# A minibinder for a YqzG/YhdC family protein

The target is a YqzG/YhdC family protein from Bacillales, and the sequence used may be a single domain of it.

Target sequence: MFLCITATVMFLSISPSMQSTIQVTQAEEVPSYAKWGRLAVKTAIDKYPNAKLIDYEYQGSHRRKTSTVEKFKLWLKEDKKEFGLIVSIEYDIATEETMDIKITETKK

Starting binder, 72 residues: NEEDEKLVEMVVQNLKQIVEEGMKEKEDKVEFLSYQARKLKKAAKKTKSKREKRMLKRMVEMLEEIIEEIEN

Modelled complex:
């Protein structure tokens, strides 16, 4: 859903292929959007418990042979410091079990 | 249609869940949801699709209702 609608907002403004994405997303990606996005937020908050989440953006997915990597960009604010995080979640396609979570701080 | 409304509801409920699970202070929840609503309003003005515009406006309405509930 976040991926569908946020991706729809980004893609339907720009790309004719968006309608195909919407159909697939309705059937397949709505659970992935909710589950992985929430996990990304939880992971960020667990690591930075005093920061507040000020923005949340899905950055896309990358399909591998037996796994998929979902990427989320979060903006956090801790006191006067603002910083970004890229949260990458790799999961097994067949089982939907999390295989790896990687967090990278960004300046922007 | 019903498919569009389901998508709208799922987007909004996910955002609501994010603030409920990820934030303690109601001011933080309002700030985040208000920012999301502003982004959706901007997208609604930019899109050439009447269907997309209608969905985006509906999302904004629902977010504004949630914000009002939090502030009360």
């Amino acid at each position: 859903m976040f991926l569908c609608i946020t991706a729809t907002v980004m893609f339907l403004s720009i790309s004719p292929s968006m309608q195909s994405t919407i159909q697939v997303t309705q059937a397949e990606e709505v659970p992935s959007y909710a589950k992985w996005g929430r996990l990304a937020v939880k992971t960020a908050i667990d690591k930075y418990p005093n920061a507040k989440l000020i923005d949340y953006e899905y950055q896309g997915s990358h399909r591998r042979k037996t796994s998929t990597v979902e990427k989320f960009k979060l903006w956090l604010k801790e006191d006067k410091k603002e910083f970004g995080l890229i949260v990458s979640i790799e999961y097994d396609i067949a089982t939907e079990e999390t295989m790896d979570i990687k967090i990278t701080e960004t300046k922007k | 249609n019903e498919e569009d409304e389901k998508l709208v509801e799922m987007v909004v409920q996910n955002l609501k869940q994010i603030v409920e699970e990820g934030m303690k202070e109601k001011e933080d929840k309002v700030e985040f949801l208000s920012y999301q609503a502003r982004k959706l309003k901007k997208a609604a003005k930019k899109t050439k699709s009447k269907r997309e515009k209608r969905m985006l406006k509906r999302m904004v309405e629902m977010l504004e209702e949630i914000i009002e509930e939090i502030e009360n």

The site spans a target loop around Val30, a helix carrying Tyr33, Arg38 and Val41, and a strand from Lys52 to Glu57. The binder's first helix faces the loop and helix, while its second lies along the strand. All structures and outcomes here are computed, and none has been checked by experiment.

Each round applies its swaps to the working design, the best so far, which initially is the starting binder. Swaps always refer to binder residues.

## The helix faces and the target's loop

Round 1 pairs Gln17Thr with Phe32Tyr and ranks lower than the start. Gln17 rests against the target's Arg38, and Phe32 covers its strand from Leu53 to Tyr56. The variant has no reliable pose. A shorter reach at 17 or a buried hydroxyl at 32 could be responsible.

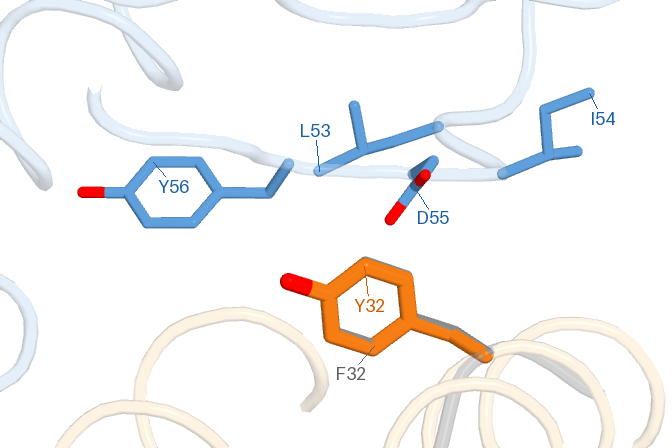
Phe32Tyr overlaid on the earlier pose by target Leu53 to Tyr56, with the old side chain gray, the new one orange and target residues blue. Only one of the repeated predictions is pictured each time, with dashes for its possible hydrogen bonds; a bond that most other predictions lack is treated as absent in the text.

Round 2, Lys16Arg, scores about level with the working design. Lys16 has no lasting contact with the target and the swap keeps its charge, although the variant's placement is uncertain. The starting binder stays.

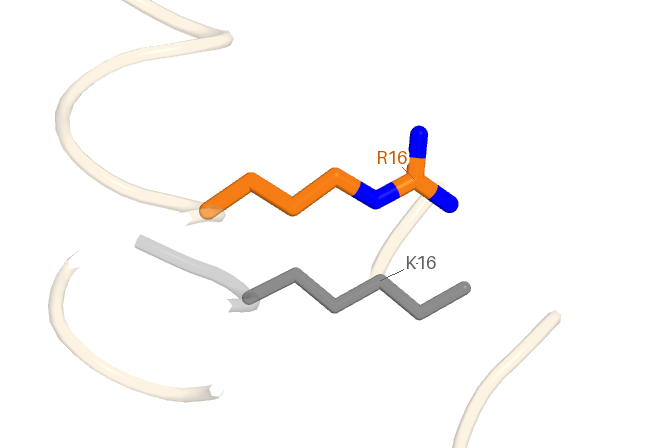
Lys16Arg, with no target residue near enough to draw.

Round 3 combines Met10Gln, Val11Lys and Ser49Asp for a large predicted gain. Met10 touched only the target's Val30, whereas Gln10 lies along Glu29, Val30 and Pro31. Lys11 grazes target Pro31 and Tyr33, which Val11 did not, and loop position 49 stays clear.

The binder shifts: its Gln13 meets target Val30, its Ile18 reaches Arg38, and its Asn14 leaves Tyr33. A better fit along the loop may explain the gain, though no single swap can be credited. This becomes the working design.

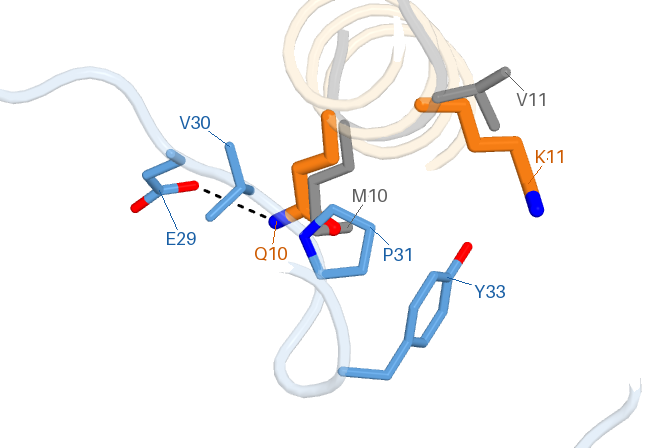
Met10Gln and Val11Lys by target Glu29, Val30, Pro31 and Tyr33, with the old binder overlaid on the new pose.

## The target's strand and neighboring helix

In round 4, Lys39Pro is predicted to impair binding severely. Lys39 forms a salt bridge with the target's Asp55, and the variant lacks a dependable pose. Proline removes the charge and probably also distorts the second helix.

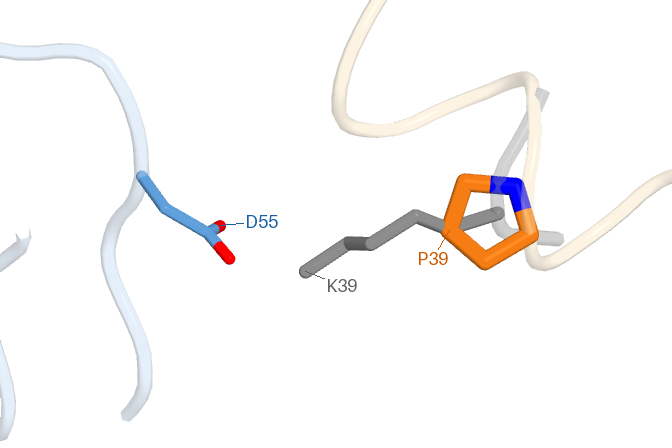
Lys39Pro overlaid on the earlier pose beside target Asp55.

With Glu9Ser and Leu15Ile, round 5 scores below the working design. The old side chains only brush target Glu29 and Tyr56, respectively, and neither replacement keeps a contact. As the binder moves, its Gln10 and Gln13 leave target Val30, and its Glu21 loses a salt bridge to Arg38. These indirect losses may matter most.

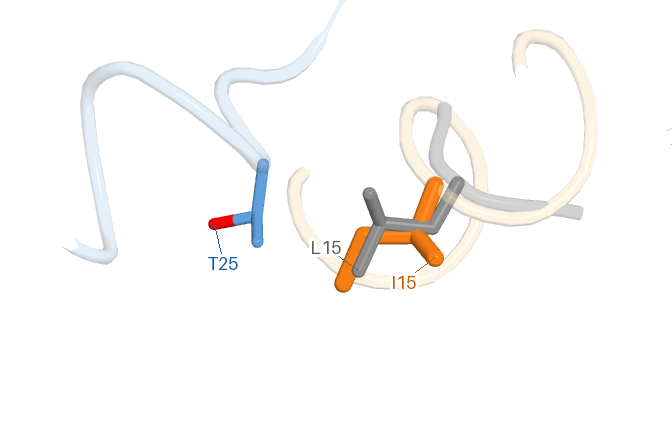
Leu15Ile near target Thr25, with the old binder overlaid on the new pose.

Round 6 brings Phe32Trp, Gln36Arg and Lys39Glu, and is expected to be a much weaker binder. The ring covering the strand grows, while both polar partners of target Asp55 are replaced: Gln36, which hydrogen-bonds to it, and Lys39. No convincing pose emerges, and crowding or charge repulsion could each contribute.

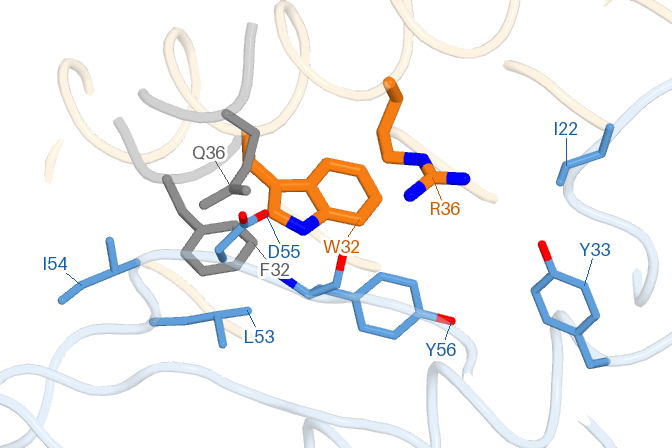
Phe32Trp and Gln36Arg with target Ile22, Tyr33 and Leu53 to Tyr56.

Ile18Val, in round 7, ranks far lower. Ile18 sits against target Arg38, Val41 and Tyr56, and valine, one carbon smaller, keeps only the last two. The binder shifts, breaking the salt bridges from its Glu21 to Arg38 and its Glu31 to Lys52, and its Gln13 leaves target Val30. Filling this hydrophobic spot seems to hold distant contacts in register.

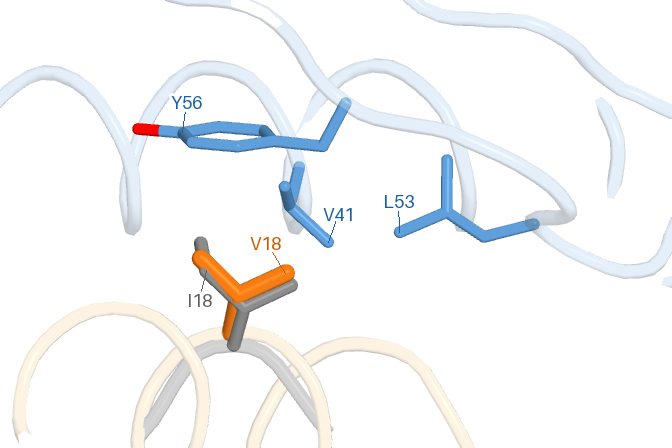
Ile18Val by target Val41, Leu53 and Tyr56, with the old binder overlaid on the new pose.

Round 8 tries Asn14Tyr, Gln17Trp and Met23Ile, giving a large predicted loss. In the working design, Asn14 touches target Ala34 and hydrogen-bonds to Tyr56, Gln17 hydrogen-bonds to Arg38, and Met23 leans on Leu53. The variant cannot be placed reliably. Two bulky rings may crowd the target's helix, but the swaps are not separated.

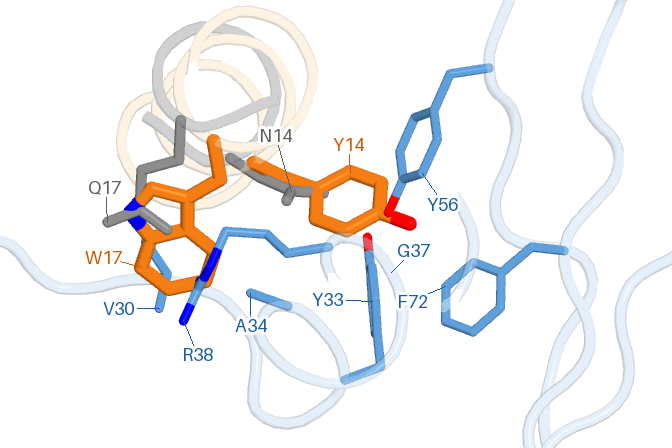
Asn14Tyr and Gln17Trp overlaid on the earlier pose, among target residues including Ala34, Arg38 and Tyr56.

Round 9, Gln36Ser, scores far below the working design. Serine is still polar but is probably too short to make glutamine's hydrogen bond to target Asp55, and no clear pose remains.

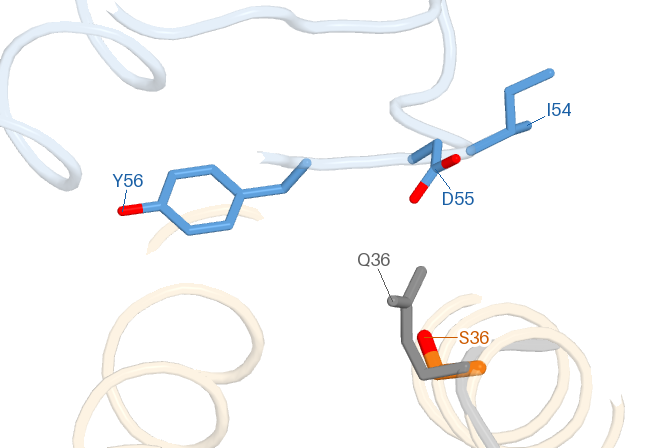
Gln36Ser overlaid on the earlier pose by target Ile54, Asp55 and Tyr56.

In round 10, Glu31Lys and Lys42Arg are predicted to impair binding greatly. The binder's Glu31 pairs with target Lys52, whereas Lys31 finds no partner and would bring like charges together. Binder position 42 makes no steady contact in either form, so the charge reversal is the likelier cause.

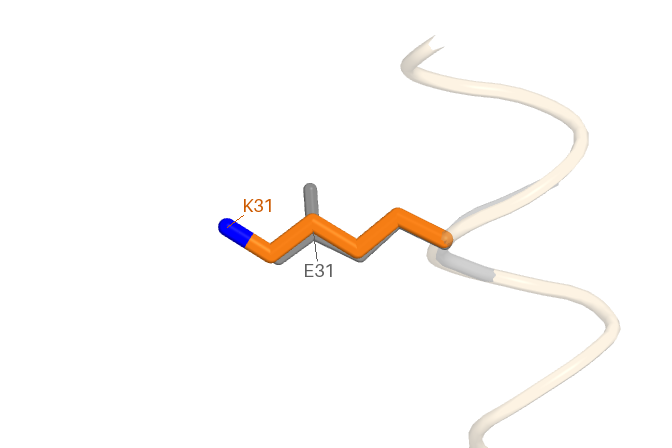
Glu31Lys, with the old binder overlaid on the new pose and no target residue within drawing range.

## The loop edge, Asp55 and Tyr56

Round 11, Gln13Asn, brings a steep predicted loss. Gln13 lies against target Glu28 and Val30, and the shorter amide reaches neither. The binder shifts, its Gln10 leaving target Glu29 and its Glu31 losing the bridge to Lys52. Side-chain length appears to matter here.

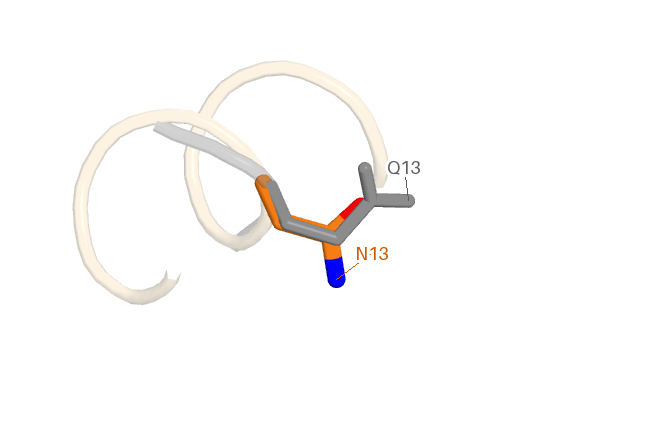
Gln13Asn, with the old binder overlaid on the new pose and no target residue close enough to show.

Lys6Arg, Lys11Asp and Gln13Ser make up round 12, which ranks far lower. They alter Lys6's salt bridge to target Glu29, Lys11's light touch on Pro31 and Tyr33, and Gln13's hold on the loop. The pose is unresolved. Shortening position 13 fits round 11, though a new acid near this acidic loop may also hurt.

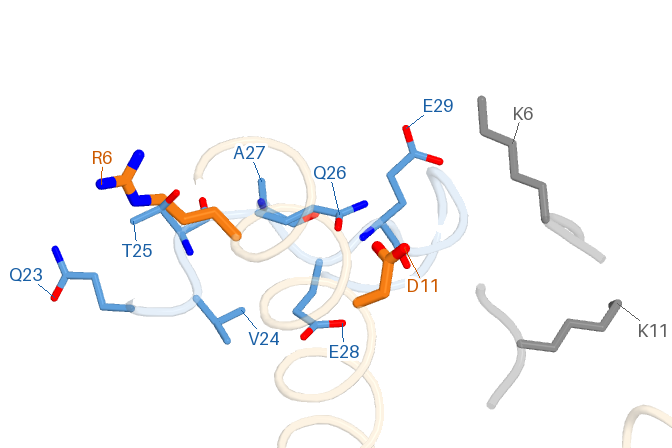
Lys6Arg and Lys11Asp overlaid on the earlier pose along target Gln23 to Glu29.

Round 13 makes Lys39Glu alone, and the variant is expected to be a far weaker binder. An acid replaces the salt-bridge partner of target Asp55, probably repelling it, and no firm pose is found. This swap could by itself account for round 6, leaving Trp32 and Arg36 unjudged.

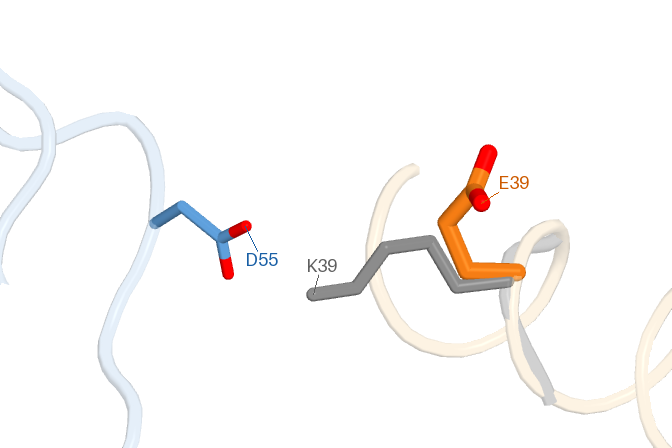
Lys39Glu overlaid on the earlier pose next to target Asp55.

Round 14 joins Gln13Phe with Met23Tyr and scores far below the working design. Phe13 keeps target Val30 but loses Glu28. Tyr23 stays on target Leu53 and adds a hydrogen bond to its backbone. The binder shifts, bringing its Ile18 onto target Gly37 but parting its Gln10 from Val30, Glu21 from Arg38 and Asp28 from Lys52. The new contacts apparently do not repay those lost.

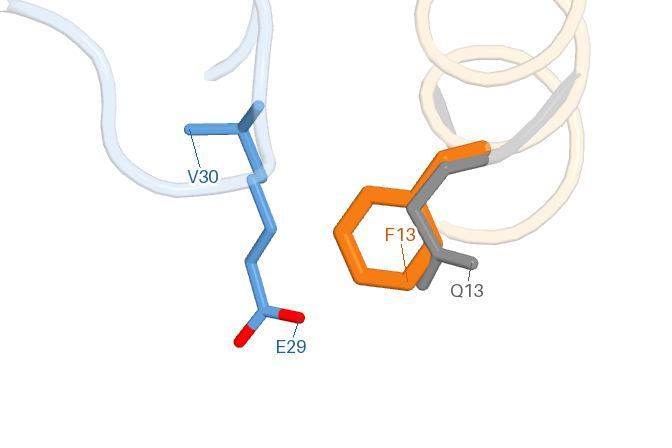
Gln13Phe by target Glu29 and Val30, with the old binder overlaid on the new pose.

Asn14His, in round 15, is predicted to improve binding. Histidine keeps asparagine's contact with target Ala34 and hydrogen bond to Tyr56, and adds packing against Pro31 and Tyr56. The binder's Lys39 also settles against Asp55, though its Gln17 loses the hydrogen bond to Arg38. A compact polar ring seems to fill the space while preserving the bond. The working design takes His14.

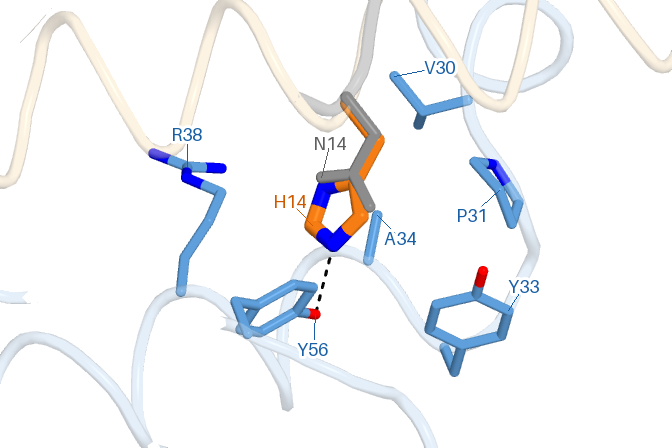
Asn14His among target Val30, Pro31, Tyr33, Ala34, Arg38 and Tyr56, with the old binder overlaid on the new pose.

## The rims of the site

Round 16 pairs Gly22Asn with Ile66Val and ranks higher. Gly22, at the end of the first helix, hardly reaches target Val41 and Ile45, whereas Asn22 rests on both. Position 66, in the third helix, stays off the interface. The binder's Leu15 gains target Tyr56 and its Tyr35 gains Ile54, while its Gln17 leaves Arg38 and its Ile18 leaves Tyr56.

Covering the hydrophobic patch is the likelier reason, though Val66 could act through the fold. Both swaps are carried forward.

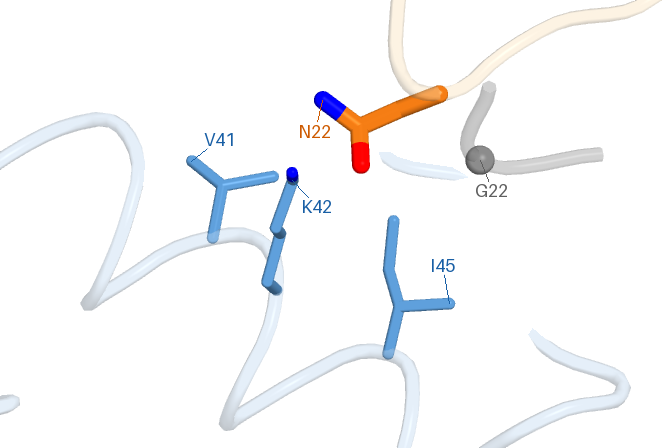
Gly22Asn beside target Val41, Lys42 and Ile45.

For round 17, Gln36Met gives a large predicted loss. Methionine has similar length but lacks the amide that bonds to target Asp55. The binder adopts a different pose, with Met36 on target Thr8. Together with round 9, this suggests a need for both reach and a hydrogen-bond donor.

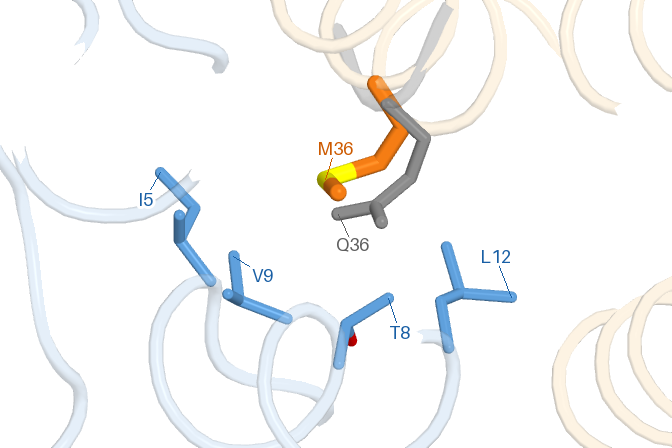
Gln36Met by target Ile5, Thr8, Val9 and Leu12, with the old binder overlaid on the new pose.

Round 18, Gln10Met, ranks about the same. Restoring methionine gives up a hydrogen bond to target Glu29 but keeps the packing on Glu29, Val30 and Pro31. That bond seems dispensable at this stage, which cautions against crediting round 3 to glutamine alone. The working design keeps Gln10.

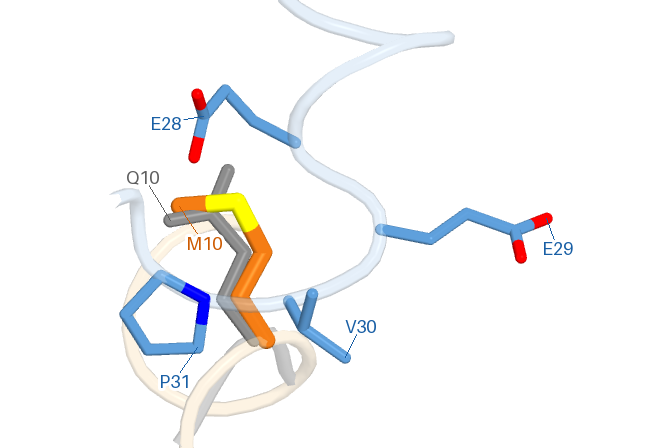
Gln10Met along target Glu28 to Pro31, with the old binder overlaid on the new pose.

Round 19 combines Glu9Ser, Gln36Gly and Glu69Asp, and is predicted to impair binding sharply. Neither glutamate holds a steady target contact, while glycine removes Gln36's bond to target Asp55 and may loosen the helix. The pose is uncertain, and earlier rounds make position 36 the main suspect.

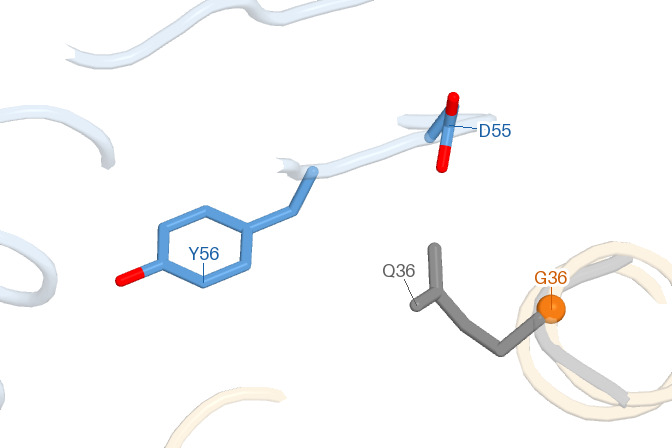
Gln36Gly overlaid on the earlier pose by target Asp55 and Tyr56.

## What the target wants from a binder

The best design comes from round 16 and carries Met10Gln, Val11Lys, Asn14His, Gly22Asn, Ser49Asp and Ile66Val. It scores far above the start, with a confidently predicted interface.

Final binder: NEEDEKLVEQKVQHLKQIVEENMKEKEDKVEFLSYQARKLKKAAKKTKDKREKRMLKRMVEMLEEVIEEIEN

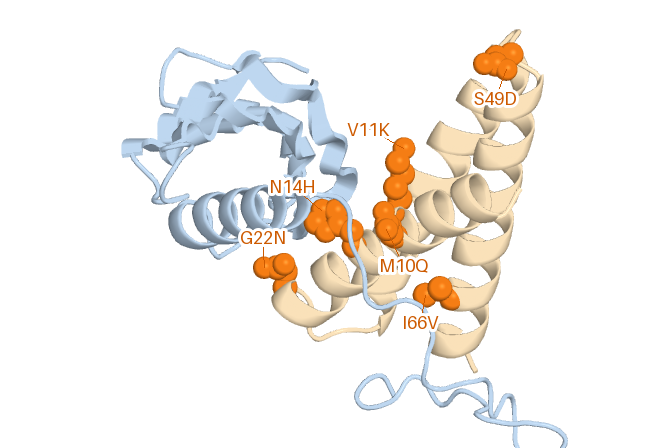
The final complex, with the target pale blue, the binder pale orange and side chains changed from the start as orange spheres.

Along the target's strand, the predictions favor Gln36 as a long hydrogen-bond donor to Asp55, and Lys39 as a positive partner for Asp55 and Glu57. The binder's Phe32 and Tyr35 cover the strand, and its Asp28 and Glu31 supply acids near target Lys52. Phe32 and Glu31 were changed only alongside other swaps, so their individual roles are less certain.

On the binder's first helix, the predictions favor glutamine or methionine at 10 and the reach of Gln13 against the target's loop. They also favor a compact, hydrogen-bonding ring at 14 by target Tyr56, and isoleucine's full bulk at 18 against Arg38 and Val41. Binder Glu21 pairs with Arg38, and Asn22 probably helps by covering Val41 and Ile45.

The predictions argue against shortening binder positions 13, 18 or 36, losing the amide at 36, and putting acid or proline at 39. Lysine at 31 and large aromatics at 13, 14, 17 or 23 appear only in lower-ranking combinations and call for caution.